The target is a bacterial DUF4376 domain-containing protein: MSHVWTVQALDYAVSSGGKTNVVGTVHWRATKTQGDDIVEVYGTVGLADPGDTFIEWAKVTQADAIAWAKAALGSDEVTRLEASLDAQLTEKITPTTGSGRPWAA

The starting binder is a nanobody: EVQLVESGGGLVQAGGSLRLSCAASGRTSSVNIMGWFRQAPGKERTFVARIYTLADHTYYADSVKGRFTISRDNAKNTVYLQMNSLKPEDTAIYYCAATKSAYGFDDPDYWGQGTQVTVSS

A model of the two together, with the target as the first chain:
């Protein structure tokens, strides 16, 4: 079982540092799945100015954005998020808590 | 603080191969991008390759695509540059570099002292 990272959206500045459509924020999501059980965490992370590392908007791939997001979050935060997914999945498979609305049944 | 130590440079015939290593030590958990630059005599230092350490995602200068491969070993603190099909134009001092930056590699925070690669015709 592995953690799967995806990017839901990128926010961009229309003009920055002489460049057009410069990615500045990554809306990321991470999931873990076992059988039919899926858990997720998500958030955003800001990026510094790309300088000469700039990639044209039309050429940005999801793999690029995932790499940038993980780098921006940093190793400790990525570890924490992935551990949170592990814990959430364990709870989902073998629940110790629950939630609901008894009147809706 | 992060220290970078390159190794593996040397003299090689055109068409040959060489593998550079860069060992990082110190506060390496804050390093998000590692990579290589090179500087030929009388020229500016130019980008060669970089790897985003948490995603194993790589980028290459056009001049080295298909010939050079950057990788990171399971120890996490060492990157390699496998240089195949070497040309005299690849002759340069190769510098390992690392940065905390999440996006760019223009102005890396840390530099090694460099290792000479000389490709003879």
């Amino acid at each position: 079982m592995s953690h799967v990272w995806t990017v839901q959206a990128l926010d961009y500045a229309v003009s920055s540092g002489g460049k057009t459509n410069v990615v500045g924020t990554v809306h990321w999501r991470a999931t873990k799945t076992q059988g039919d059980d899926i858990v997720e965490v998500y958030g955003t992370v800001g990026l510094a100015d790309p300088g000469d590392t700039f990639i044209e908007w039309a050429k940005v791939t999801q793999a690029d954005a995932i790499a940038w997001a993980k780098a921006a979050l940093g190793s400790d935060e990525v570890t924490r998020l992935e551990a949170s997914l592990d814990a959430q999945l364990t709870e989902k498979i073998t629940p110790t808590t629950g939630s609901g609305r008894p009147w809706a049944a | 603080e992060v220290q970078l130590v390159e190794s593996g440079g040397g003299l090689v015939q055109a068409g040959g191969s060489l593998r550079l290593s860069c060992a990082a030590s110190g506060r390496t958990s804050s390093v998000n991008i590692m990579g290589w630059f090179r500087q030929a005599p009388g020229k500016e230092r130019t980008f060669v390759a970089r790897i985003y350490t948490l995603a194993d995602h790589t980028y290459y200068a056009d001049s080295v695509k298909g010939r050079f491969t950057i990788s990171r070993d399971n120890a996490k603190n060492t990157v390699y540059l496998q240089m195949n099909s070497l040309k005299p134009e690849d002759t340069a001092i190769y510098y390992c570099a690392a940065t905390k930056s999440a996006y760019g590699f223009d102005d890396p925070d840390y530099w090694g002292q460099g290792t000479q690669v000389t490709v003879s015709s």

The site combines a largely helical stretch of the target, from Ala63 to Val78, with a loop running from Ala48 to Ile55. The nanobody's CDR2 lies against the helical part, while CDR3 reaches the loop. All structures and binding effects described here are computed, not measured. Residues are numbered sequentially along each chain, not by an antibody scheme. Every substitution is in the nanobody, and each variant is compared with the current lead, initially the starting design.

Y52G+G104Y removes a CDR2 ring that rests on target Ala67, Trp68 and Ala71, and adds one in CDR3, where Gly104 grazes target Pro50 and Thr53. The pair is predicted to be severely damaging. No reliable complex emerges, so lost packing and crowding at the loop are both possible causes.

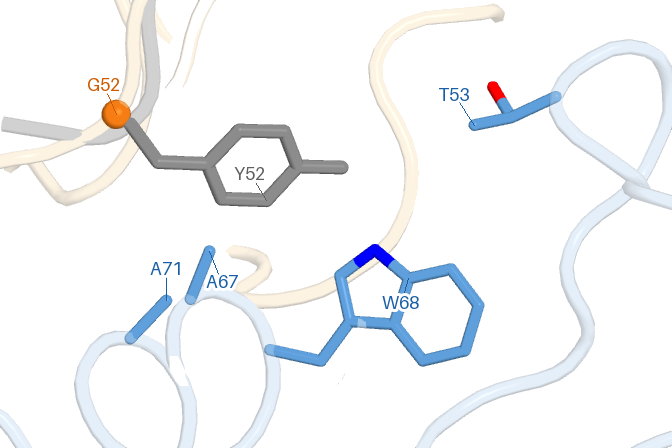
Y52G laid onto the earlier design's pose near target Ala67, Trp68 and Ala71, with the old side chain gray, the new one orange and target residues blue. Here and below, any dashes link polar atoms that lie close in one sampled model; the text follows the consensus of the predictions, so the two can differ.

R50L+D106L replaces Arg50, which leans on target Thr53, and Asp106, which contacts target Gly51 and Asp52 and hydrogen bonds to the latter's backbone despite their like charges. The result is computed to be unfavorable. Both leucines only skim the loop, suggesting that relief of charge repulsion does not repay the lost contacts.

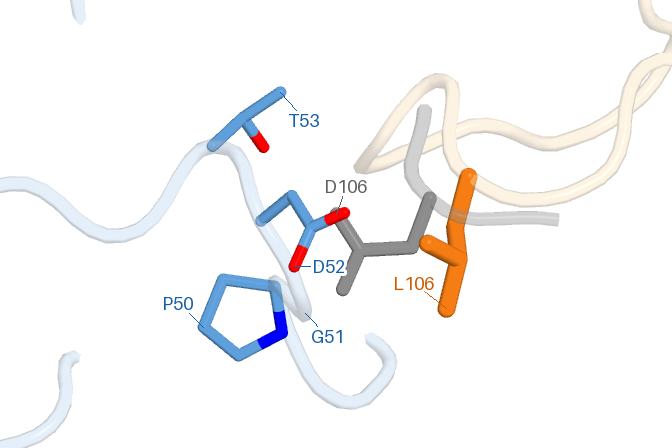
D106L beside target Gly51, Asp52 and Thr53.

In S29V+L54I+Y59E, the original Ser29 brushes target Ser75, and Leu54 sits against target Lys70, Gly74 and Ser75. Tyr59 covers target Ile55 and hydrogen bonds to target Asp64 and Trp68. This variant is far less likely to bind, by the model, and has no dependable placement. A glutamate beside target Asp64 could be repelled, though its effect is not isolated.

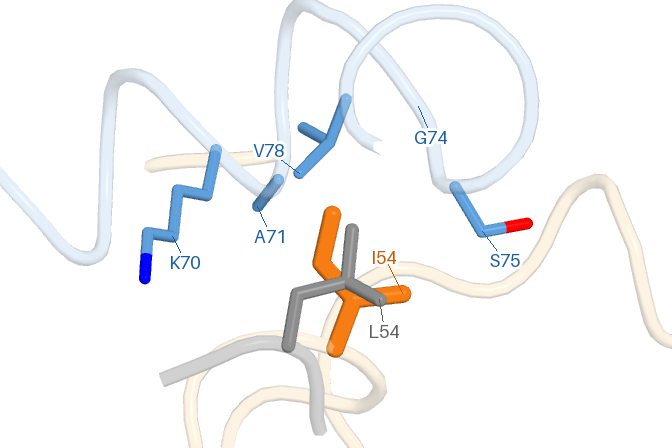
L54I near target Lys70, Gly74, Ser75 and Val78.

N32D+Y52F+A102P alters three residues around target Ala71. Asn32 hydrogen bonds to its backbone, Tyr52 lies against it, and Ala102 touches both it and target Ala72. The combination is predicted to be very harmful, leaving the binding geometry uncertain. Aspartate lacks asparagine's hydrogen bond donor, phenylalanine drops a hydroxyl and proline restricts the backbone, and any of these might matter.

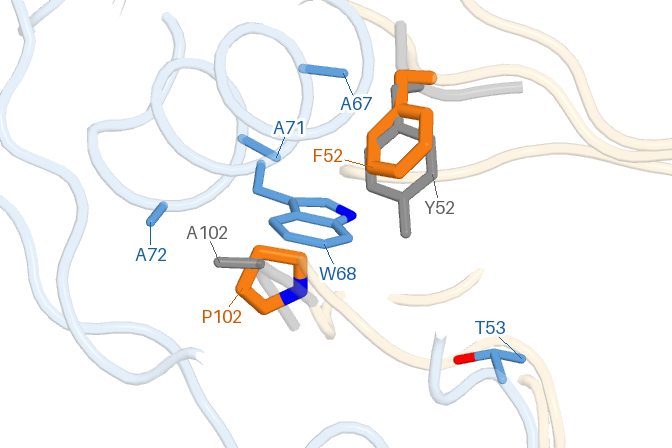
Y52F and A102P with target Ala67, Trp68, Ala71 and Ala72.

R50G+Y103G+F105W strips away the side chains of Arg50, against target Thr53, and Tyr103, against target Ala48, Asp49, Pro50 and Trp68. It also enlarges Phe105, which just reaches target Thr53. These changes are computed to be highly unfavorable. The model cannot place the variant reliably, perhaps because two glycines remove packing and loosen the backbone.

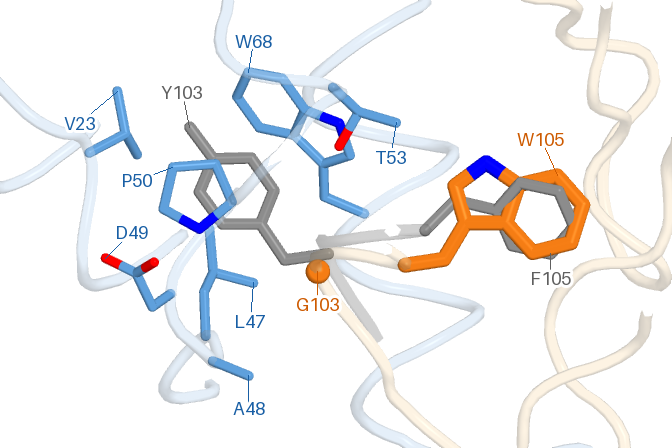
Y103G and F105W near target Ala48, Pro50, Thr53 and Trp68.

L54M+Y59R changes both ends of the CDR2 contact strip: Leu54 by target Lys70, Gly74 and Ser75, and Tyr59, bonded to target Asp64 and Trp68. By the model, binding becomes much less likely, with no convincing complex. Arginine might seem suited to the nearby aspartate, but it may be a poor replacement for a flat, hydrogen bonding ring. The methionine could also contribute.

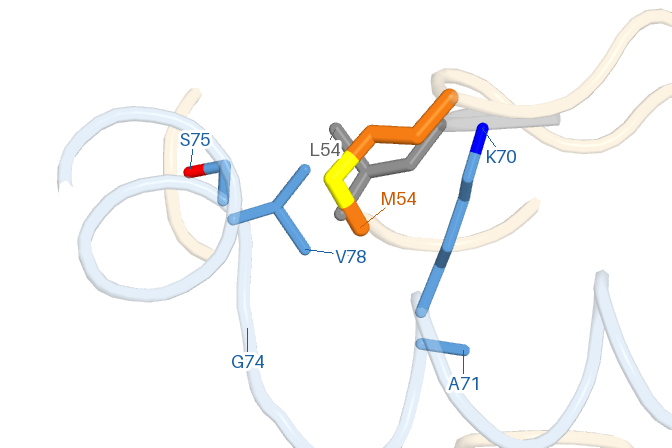
L54M beside target Lys70, Gly74 and Ser75.

H57Y+Y103R replaces His57, which contacts target Ala63, Asp64 and Ala67 and hydrogen bonds to that aspartate, and Tyr103, between the target loop and Trp68. The predicted effect is strongly damaging. Tyr57 keeps the histidine's contacts, while Arg103 bonds to the backbone of target Val23 and Ala48 and lies against target Leu47, Pro50 and Trp68. However, the nanobody's unchanged Tyr59 loses its hydrogen bonds and its contact with target Ile55. The local gains may therefore come at the cost of how CDR2 is seated.

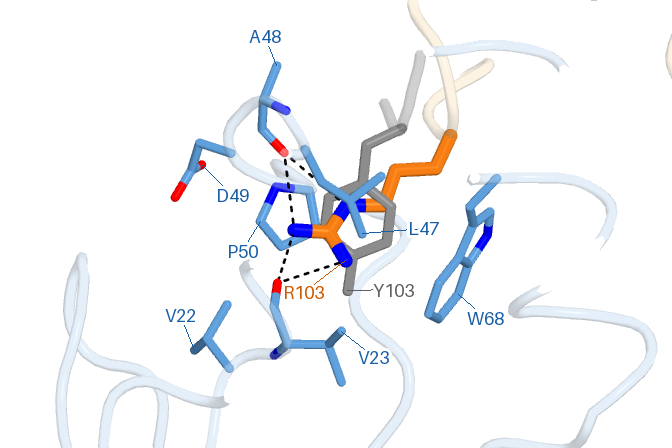
Y103R among target Val23, Leu47, Ala48, Pro50 and Trp68.

A55P+H57Y+G104K involves Ala55, resting on target Ala67, His57, bonded to target Asp64, and Gly104, lightly touching the target loop. Together they are predicted to be very harmful. No trustworthy pose results, but proline could distort CDR2, and lysine may not fit where glycine sat.

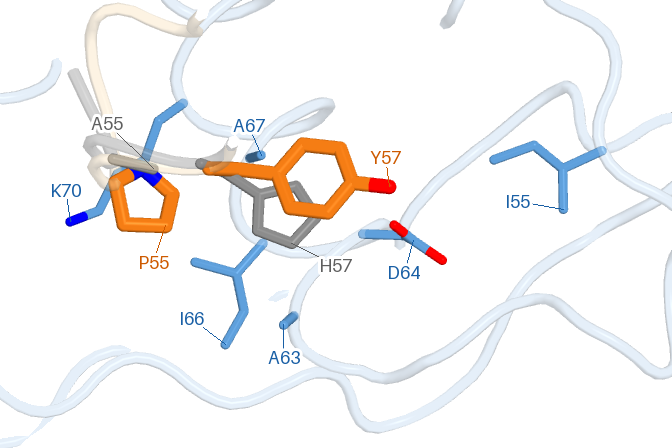
H57Y and A55P laid onto the earlier design's pose by target Ala63, Asp64 and Ala67.

Y52L+D106Y exchanges the ring against target Ala67, Trp68 and Ala71 for leucine, and the aspartate beside target Gly51 and Asp52 for tyrosine. This is computed to be strongly unfavorable, with no settled binding mode. Branched leucine may cover the helix less well than a ring, or the new tyrosine may crowd the loop.

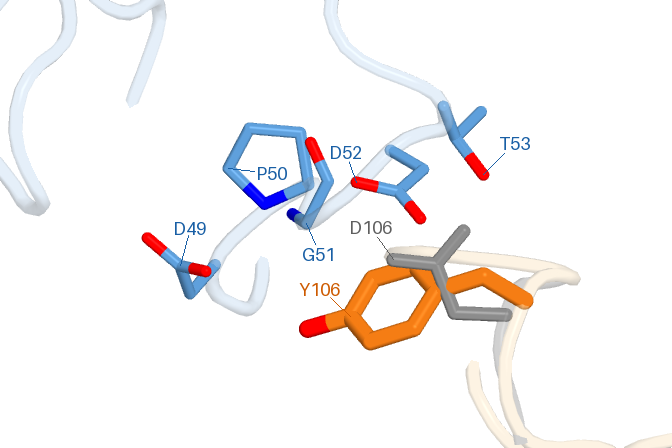
D106Y laid onto the earlier design's pose beside target Gly51 and Asp52.

V31T+H57Y+Y103R changes Val31, a CDR1 residue without a stable target contact, along with His57 at target Asp64 and Tyr103 at target Pro50 and Trp68. The model finds this variant much less likely to bind and cannot position it with confidence. Threonine evidently does not rescue the other two substitutions.

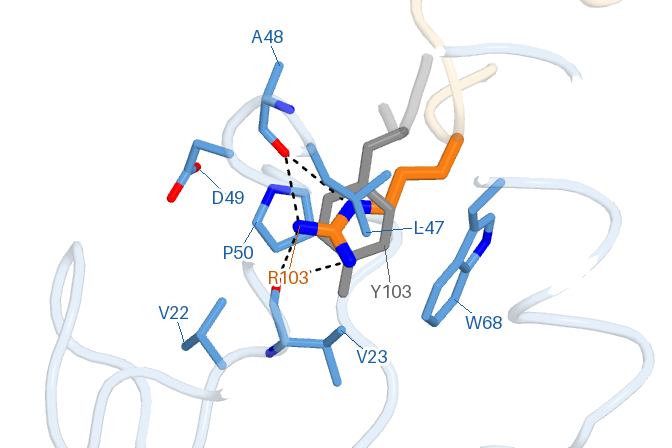
Y103R near target Val23, Ala48, Pro50 and Trp68.

H57M+D106Y replaces two hydrogen bonding residues, one paired with target Asp64 and the other with the backbone of target Asp52. It is predicted to be severely damaging. Without a credible complex the cause stays open, although methionine cannot reproduce histidine's polar contact.

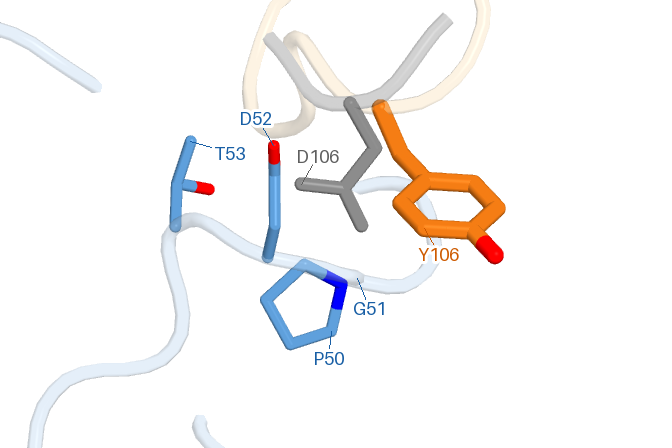
D106Y with target Pro50, Gly51, Asp52 and Thr53.

V31T+Y103L changes the noncontacting Val31 and shrinks Tyr103, which lies on target Ala48, Asp49, Pro50 and Trp68. The pair is predicted to be advantageous and becomes the current lead. Leu103 nestles against target Leu47, Pro50 and Trp68, and its backbone hydrogen bonds to target Thr53. A smaller hydrophobic side chain may let CDR3 settle closer to the loop. Thr31 still makes no stable contact, but an indirect contribution cannot be excluded.

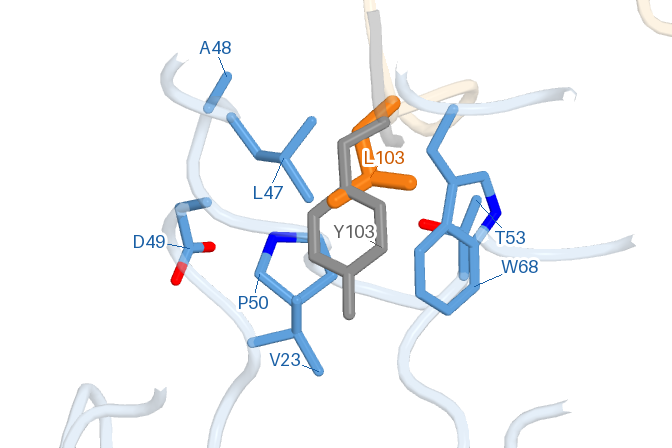
Y103L among target Leu47, Pro50, Thr53 and Trp68.

K100S+D106R+P108A reverses the charge of Asp106, next to target Asp52, and replaces two CDR3 residues that have no persistent target contact. Computed to be favorable, all three substitutions join the current lead. Arg106 lies against target Asp52 and bonds to it through its own backbone, Ser100 grazes target Ala71, and Ala108 makes no steady contact. Replacing repulsion with attraction is a plausible explanation, though the other two changes may also reshape CDR3.

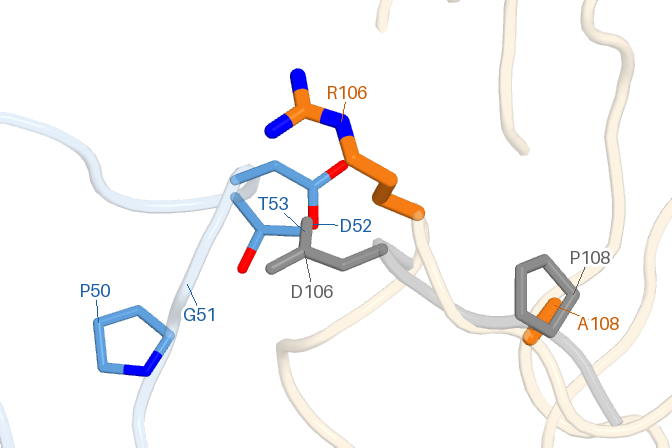
D106R and P108A with target Gly51, Asp52 and Thr53.

Y52P+H57N removes two CDR2 rings, Tyr52 on target Ala67, Trp68 and Ala71, and His57 on target Ala63, Asp64 and Ala67. The change is predicted to be highly harmful, and no clear pose remains. Both replacements offer less surface to the helix, and proline may also disturb the backbone.

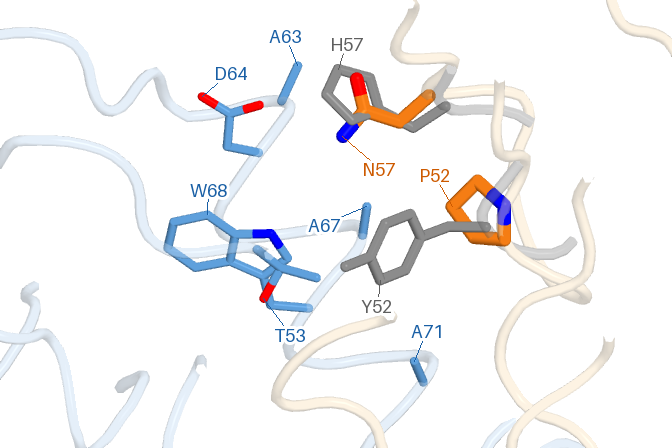
H57N and Y52P laid onto the earlier design's pose near target Asp64, Ala67, Trp68 and Ala71.

A102G+L103I trims Ala102, which now rests on target Ala72, and shifts the branch point of Leu103, which contacts target Leu47, Pro50, Thr53 and Trp68. The variant is more likely to bind, by the model, and becomes the current lead. Yet Gly102 only brushes target Ala48, and Ile103 just reaches target Ala48, Asp49 and Pro50. These lighter contacts do not explain the gain, though a rearranged CDR3 backbone might.

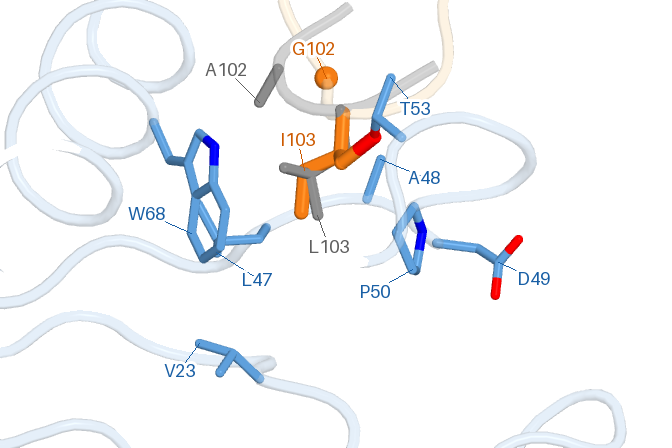
L103I and A102G near target Ala48, Asp49, Pro50 and Trp68.

N32D+Y59I replaces Asn32, against target Ala71, and Tyr59, which covers target Ile55 and bonds to target Asp64 and Trp68. The outcome is computed to be very unfavorable. Both new residues make only glancing contact. Although nanobody Phe47 gains a contact with target Thr53, nanobody Phe105 and Arg106 lose their backbone bonds to target Asp52, suggesting that the disturbance spreads to CDR3.

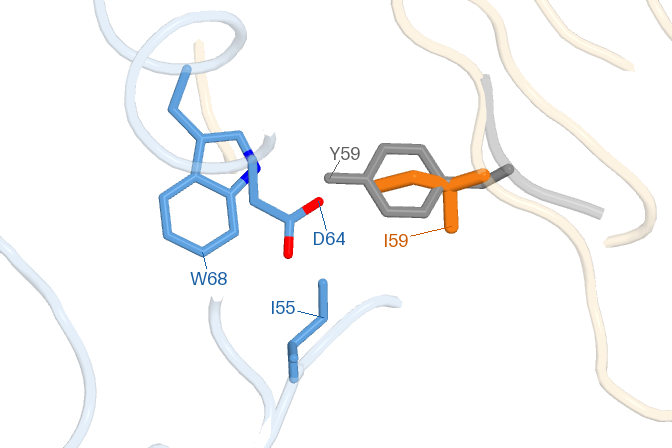
Y59I beside target Ile55, Asp64 and Trp68.

The best design overall carries V31T+K100S+A102G+Y103I+D106R+P108A. Its interface is confidently modelled, and it is predicted to be far more likely to bind than the starting nanobody.

Its sequence is: EVQLVESGGGLVQAGGSLRLSCAASGRTSSTNIMGWFRQAPGKERTFVARIYTLADHTYYADSVKGRFTISRDNAKNTVYLQMNSLKPEDTAIYYCAATSSGIGFRDADYWGQGTQVTVSS

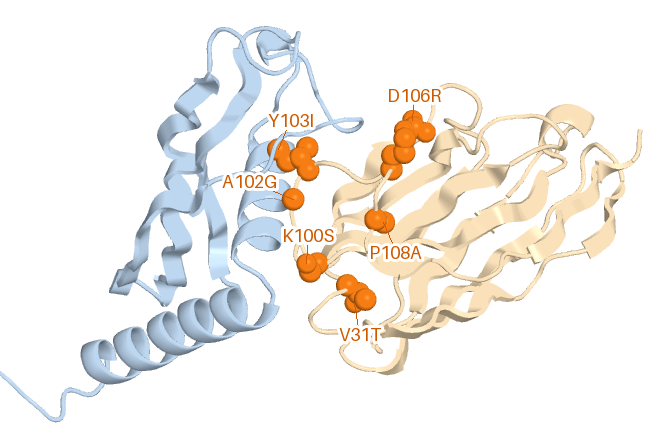
The final complex, with the target pale blue, the nanobody pale orange and side chains that differ from the start as orange spheres.

Against the target's helical stretch, the predictions favor the original CDR2. Nanobody Tyr52 supplies a ring for target Ala67, Trp68 and Ala71, while His57 and Tyr59 combine rings with hydrogen bonds to target Asp64, and Tyr59 also bonds to target Trp68. The nanobody's Leu54, Ala55, Asn32 and Ile33 complete this face, and its Arg50 meets target Thr53. Every variant that alters CDR2 fares worse, although each carries several substitutions, so no single position is shown to be indispensable.

Against the target's loop, the predictions favor a CDR3 that binds through its backbone, with Gly104 hydrogen bonding to target Pro50, and Phe105 and Arg106 to target Asp52. The preferred combination has small residues at nanobody positions 100, 102 and 108, a medium aliphatic side chain at 103 and a positive charge at 106. Combinations to avoid are those that remove the CDR2 rings or introduce aspartate at 32, glycine or arginine at 103, a large side chain at 104, or leucine or tyrosine at 106.